Improving a nanobody against Helicobacter RsmD

The target is ribosomal RNA small subunit methyltransferase D (RsmD) from Helicobacter.

Target sequence: MPTPLFKILGGSLKGLSLHLPPKTTTRPTKAIIKQSVFNVLGTSIQNSSFIEVFGGSASMGLEALSLGAHQALFFEKDPLVFKVLQQNIQLCQARLQSLRAQSYLGDAFQLLPTHLAHLELQGLLILYLDPPFKPNLYPLCWELLEKLDLTRALEHGVLIILEHQSSEHMGTNPPSFSIIKQRKFGKTSLSYYIFKGK

Starting nanobody, numbered sequentially like the target: EVQLVESGGGLVQAGGSLRLSCAASGFTFPPLLVTWYRQAPGKEREWVAAIDGVGDTSYADSVKGRFTISRDNSKNTVYLQMNSLKPEDTAVYYCNVLTFDSSDRLQNYWGQGTQVTVSS

Predicted starting complex, target first:
Amino acid sequence: MPTPLFKILGGSLKGLSLHLPPKTTTRPTKAIIKQSVFNVLGTSIQNSSFIEVFGGSASMGLEALSLGAHQALFFEKDPLVFKVLQQNIQLCQARLQSLRAQSYLGDAFQLLPTHLAHLELQGLLILYLDPPFKPNLYPLCWELLEKLDLTRALEHGVLIILEHQSSEHMGTNPPSFSIIKQRKFGKTSLSYYIFKGK
Amino acid sequence: EVQLVESGGGLVQAGGSLRLSCAASGFTFPPLLVTWYRQAPGKEREWVAAIDGVGDTSYADSVKGRFTISRDNSKNTVYLQMNSLKPEDTAVYYCNVLTFDSSDRLQNYWGQGTQVTVSS
């Protein structure tokens, strides 16, 4: 049974306590980072599609849904983490039955292109990437993003939010993406990119 | 408060040219992204061209080589130069702006559109 807990910070599910996966280190800055993301998004979160690419506890996508996102998709490779992710979705759905959350057990690098291609889009498309802090994952994230058919989503706009170590160099983003904001929170940083077409 | 006003539409024969303008006010120029969209009657809205805050551009395949997006920061205006127009370019053209407001929140603004009609 996972303890510790985290909370939904705002919206219709504000104050709901959710579970962290086993052996997850709780960082003091996570709530600040989450608050910063959704402050930047403002009302643009409403009716959006929010993809939490590395699902974890579903913290970001469930917050998005609480604040008015139309739908959220979650990908998680680890079956034990995925069980906690699903429990968190169920806790949110018990309070808000109309909540559109879909979760997939598997490797996001393999699954996301297909699921995104079939997703009915409305509003802003937001791809949130918080990969594990391991070498080599950031170039793979850019390779994944380049594989996606994001041109279909341009009608509504596409935003990429990458959570990364402040000390890591993200490399040169592909020409199809433009960086629009960076924020540093100690050892963790957020980088925001827009997709502008190929 | 924020206003986007498209202009420059009209009737033109195939092969002709038009220049659309999107005049912007109420936010700090340049914005993060300005995008032209178009929508023909009974059809889905289609992305056409975009210009970002540093001036990099992108185009839909159907308009590459014929359309050029540009920006004049002194006039708070983005342009879409449309050359070699075809009947299938007939649509209402909309300007869309993505930018941060004064509270550092991401905002998405739309103009009212300008009609372009290309006769054969």

All structures and binding outcomes here come from computation, not from measurement.

The first design mutates D to T at position 56, in CDR2, and F to W at position 100, in CDR3. The predicted verdict is a loss. Position 56 only grazes the target's K196 either way, but threonine removes a negative charge near that lysine. F100 rests against target K181, and the larger tryptophan also reaches V40 and I180. Those added contacts do not explain the loss, and either mutation could be responsible.

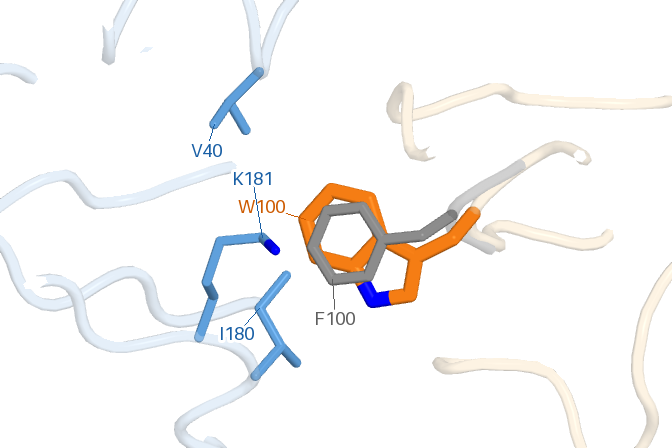
F to W at position 100 beside target V40, I180 and K181, with the old side chain gray, the new one orange and target residues blue. These views use one predicted model apiece and draw its polar contacts as dashes; the discussion ignores those that don't recur across predictions.

Swapping in L to Y at position 33, in CDR1, and S to T at position 58, in CDR2, is expected to leave a weaker binder. Y33 keeps leucine's contacts with target I194 and K196 and adds a hydrogen bond to the K196 backbone. T58, like serine, touches K196 and bonds to its backbone. No contact is lost, so the cause is unclear, though the aromatic ring may fit less comfortably than leucine.

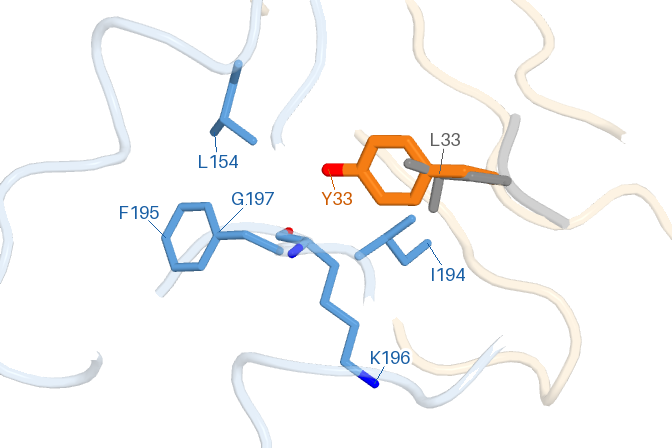
L to Y at position 33, near target I194, F195 and K196.

Against the parent sequence, still the starting nanobody, a design with S to T at position 58 and D to E at position 104, in CDR3, wins on predicted affinity. T58 again preserves serine's contacts. D104 forms salt bridges with target K181 and R183, whereas the longer E104 only brushes V40 in this model. Elsewhere, the binder's L106 gains contact with target L124 and its N108 bonds to the E155 backbone, while a few other contacts disappear. The gain may reflect CDR3 settling differently. Both mutations enter the parent sequence.

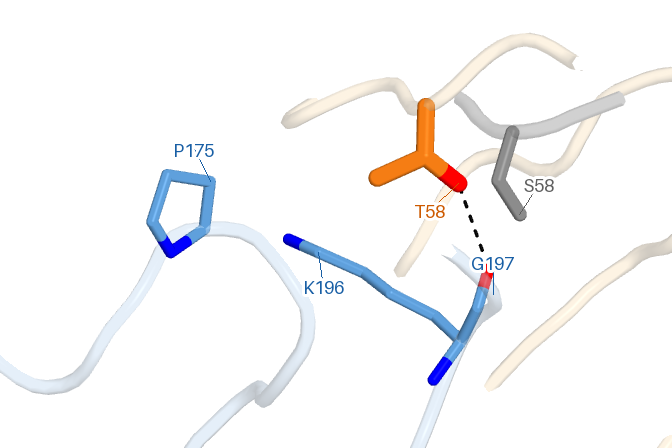
S to T at position 58, near target P175, K196 and G197.

For D to T at position 52, in CDR2, with N to G at position 108, in CDR3, the computed call is much worse. D52 hydrogen-bonds to target S178 and forms a salt bridge with K196, but neutral threonine merely leans on the lysine. Glycine has no side chain to replace N108's hydrogen bonds to the backbone of target E155 and H156. The binder's T58 also loses its bond to K196, so several polar anchors go at once.

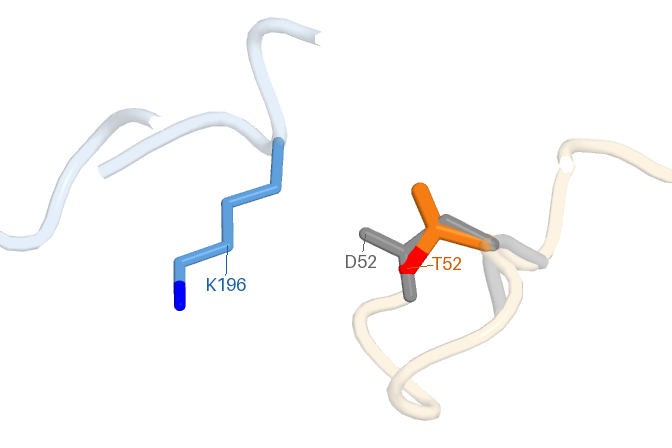
D to T at position 52 beside target K196, with the old binder overlaid on the new pose.

Swap in L to M at position 33 and N to H at position 108, and the binder ends up weaker in the prediction. Methionine covers target I194 and K196 as leucine does. Histidine loses asparagine's bonds to the target backbone and only skims L124, while framework residue Y37 loses its bond to target E155. The contacts cast suspicion on position 108, where a ring may place its hydrogen-bonding groups less well than an amide.

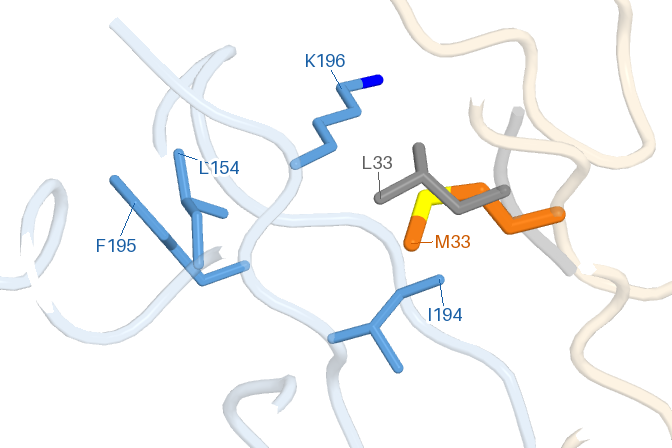
L to M at position 33, near target L154, I194 and K196.

Next come D to Q at position 52 and N to Y at position 108. The predicted verdict is a large loss. Uncharged glutamine keeps neither the bond to target S178 nor the salt bridge with K196. Y108 touches target S44 and still bonds to the H156 backbone, but no longer to E155. The nanobody also moves on the target, costing its L33 and Y37 some of their contacts.

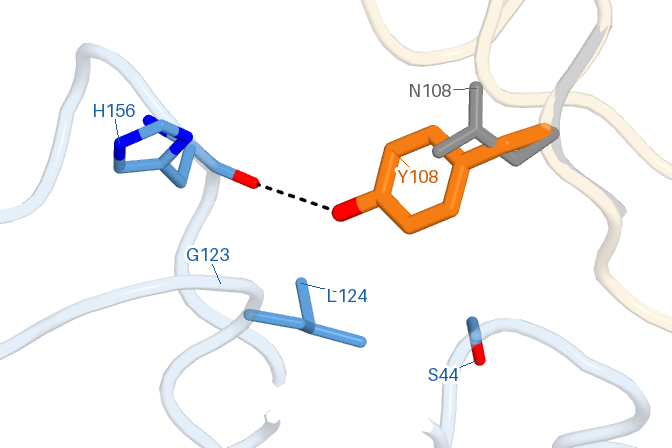
N to Y at position 108 near target S44, L124 and H156, with the old binder overlaid on the new pose.

Introducing A to D at position 50 and T to Y at position 58, both in CDR2, is expected to leave a far weaker binder. In the parent sequence, both small side chains sit against target K196. The mutant cannot be placed reliably, so its contacts are unknown. An acid near a lysine sounds attractive, but a buried charge or a bulky ring may crowd this spot.

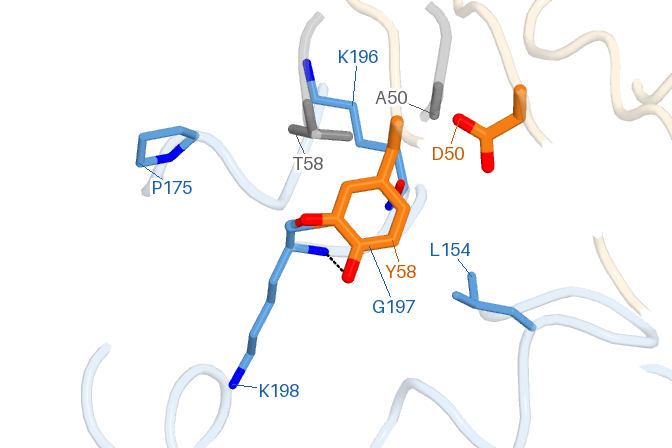
A to D at position 50 and T to Y at position 58, near target K196, G197 and K198.

Against the parent sequence, L to Y at position 106, in CDR3, with N to Q at position 108 wins on predicted affinity. Y106 retains leucine's contact with target L124 and its backbone bond to S44, and adds a backbone-to-backbone bond with V40. Q108 keeps an amide and still bonds to the target's E155 backbone, though not to H156. The binder's F100 now meets target I180 and K181, while its L98 slips off I194. Neither mutation can take sole credit, and both carry forward.

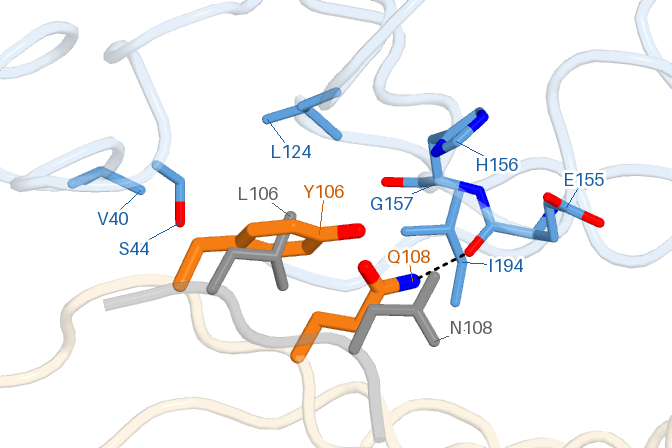
L to Y at position 106 and N to Q at position 108, near target V40, S44, L124 and E155.

For L to F at position 98, in CDR3, with Y back to L at position 106, the computed call is better. L98 has no stable partner in the parent sequence, whereas phenylalanine reaches target G157 and I194, plausibly filling a gap with its larger nonpolar surface. L106 makes all the same contacts as tyrosine, so they do not require the ring. This design becomes the parent sequence.

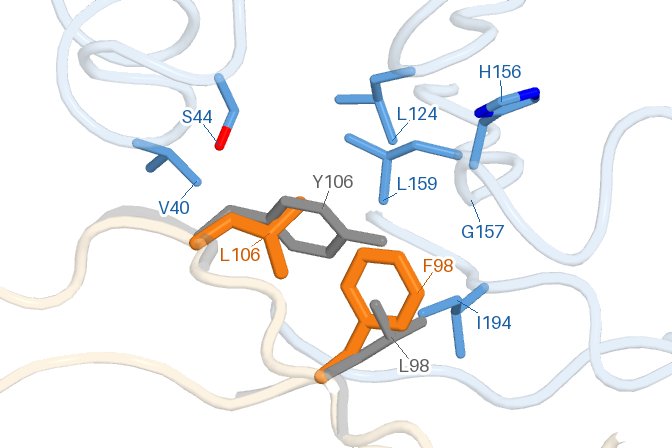
L to F at position 98 and Y to L at position 106, near target L124, G157 and I194.

Swap in D to S at position 52 and E to D at position 104, and the modelled binder ends up weaker. Serine preserves the hydrogen bond to target S178 but gives up the salt bridge with K196. In the current parent sequence, E104 pairs with target K181, and aspartate does likewise. The missing charge at position 52 is therefore the likelier cause.

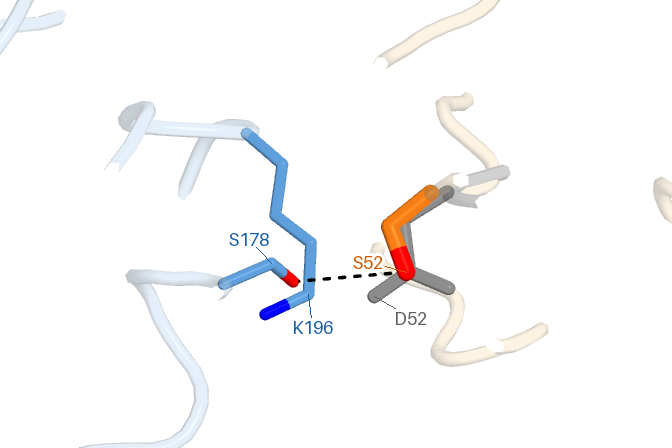
D to S at position 52, beside target S178 and K196.

Another design pairs D to V at position 52 with T to F at position 58. The predicted verdict is a large loss. Neither nonpolar side chain can supply the original polar bonds to target S178 and K196, and both make only glancing contact around S178. The nanobody sits differently, and its Y37 loses its bonds to target L154 and E155, suggesting that CDR2 helps position the whole binding face.

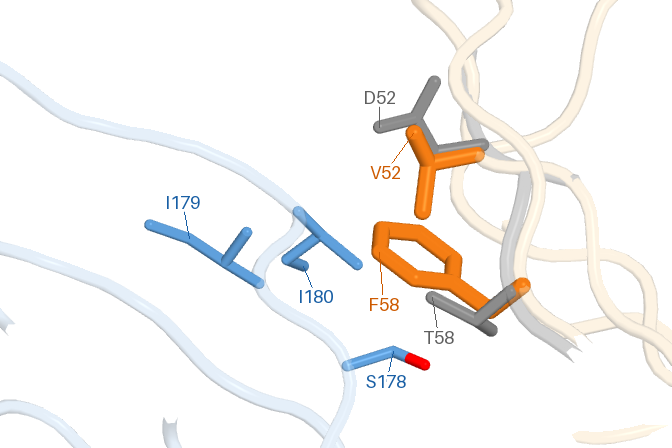
D to V at position 52 and T to F at position 58 near target S178, I179 and I180, with the old binder overlaid on the new pose.

Swapping in L to Q at position 33 and R to W at position 105, in CDR3, is expected to leave a much weaker binder. Q33 still touches target I194 and K196 and adds a bond to the F195 backbone. W105 keeps arginine's contact with target G42 and extends to T43. However, the binder's E104 loses its salt bridge and its F100 leaves target I180. Burying a polar amide against isoleucine may be costly, but the contacts do not fully explain so large a drop.

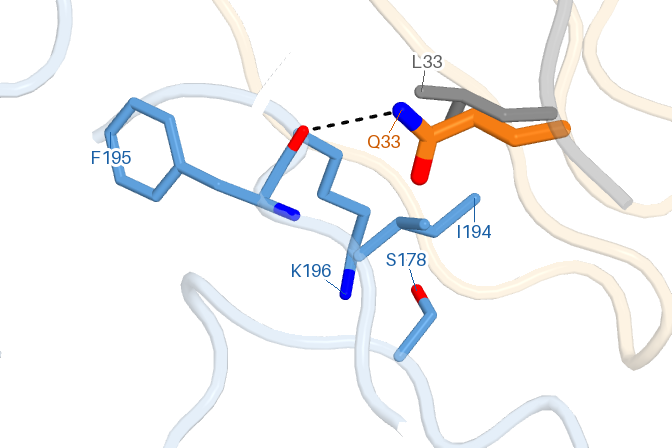
L to Q at position 33, near target I194, F195 and K196.

Against the parent sequence, D to S at position 56 with E to G at position 104 roughly ties on predicted affinity. Serine turns a faint contact with target K196 into a hydrogen bond, while glycine gives up the salt bridge with target K181. Either the effects cancel or neither matters much. The parent sequence stays unchanged.

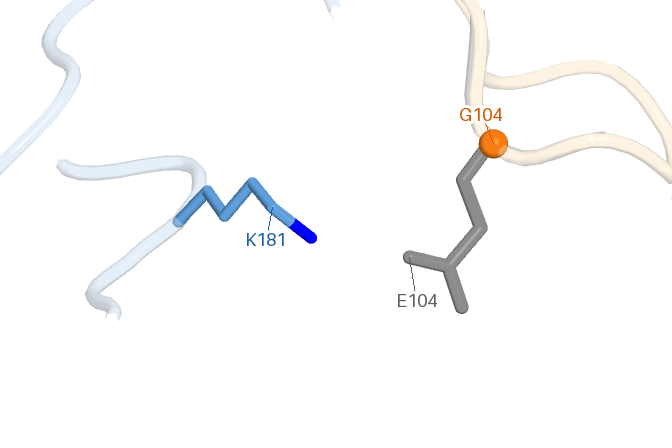
E to G at position 104, beside target K181.

For L to A at position 32, in CDR1, with F to P at position 98, the computed call is much worse. Alanine still touches target I180, but offers less surface than leucine. Proline keeps target I194, loses G157 and may distort the base of CDR3. The binder's Y37, W47 and A50 also lose contacts, and its E44 comes close to the like-charged target E155.

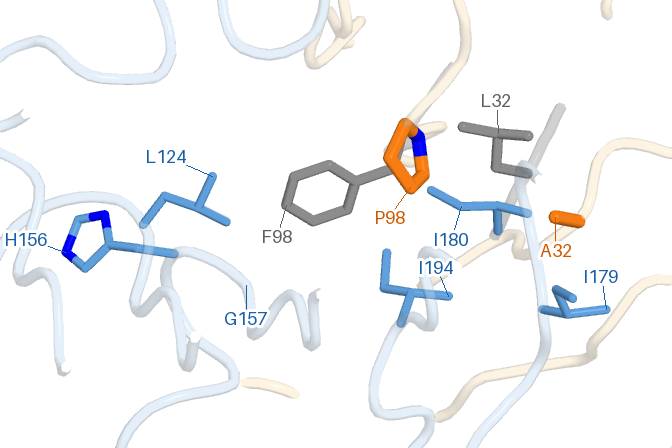
L to A at position 32 and F to P at position 98, near target G157, I180 and I194.

Swap in R to S at position 105 and L to R at position 106, and the binder ends up far weaker in the prediction. Neither new residue holds a lasting contact, so the links to target G42, V40, S44 and L124 vanish. The nanobody repositions, with its Y37 moving from target L154 and E155 to K196. A charged arginine probably suits the site beside L124 poorly, although serine may share the blame.

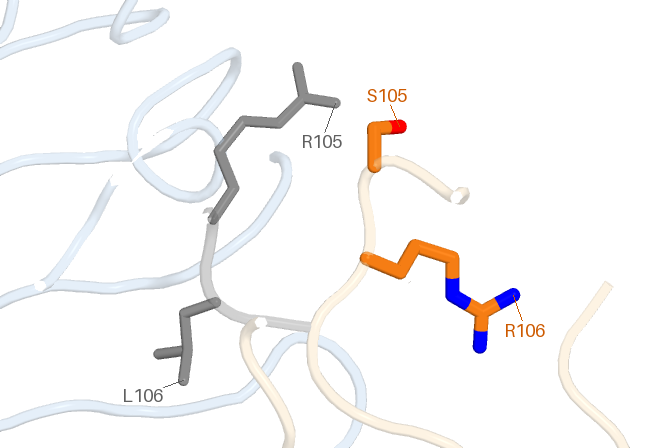
R to S at position 105 and L to R at position 106, with the old binder overlaid on the new pose.

The best design overall carries S to T at position 58, L to F at 98, D to E at 104 and N to Q at 108. It is predicted to bind far better than the starting nanobody, with a confidently modelled interface.

Final sequence: EVQLVESGGGLVQAGGSLRLSCAASGFTFPPLLVTWYRQAPGKEREWVAAIDGVGDTTYADSVKGRFTISRDNSKNTVYLQMNSLKPEDTAVYYCNVFTFDSSERLQQYWGQGTQVTVSS

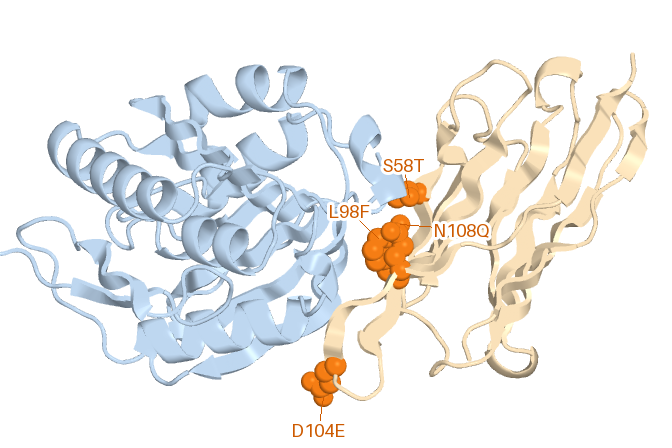
The final complex, with the target pale blue, the binder pale orange and side chains that differ from the start as orange spheres.

The predictions favor a binder that surrounds target K196, with aspartate at position 52 supplying the charge and also bonding to S178, a small residue at 50, and a small hydroxyl side chain at 58. They favor nonpolar cover for target I180 and I194 from L32, L33, F98 and F100, and leucine or tyrosine at 106 beside target L124, with its backbone bonded to V40 and S44. An amide at 108 suits the backbone of target E155, alongside framework residues Y37, W47 and W110, which stay unmutated throughout and cover L154, E155 and G197. The salt bridge from position 104 appears more negotiable.

Because mutations come in pairs, individual preferences remain inferences. Still, the predictions argue against removing the charge at 52, putting rings at 58 or 108, replacing L33, or introducing proline at 98 or arginine at 106. Extra contacts alone are a poor guide here, since several designs add them and still lose predicted affinity.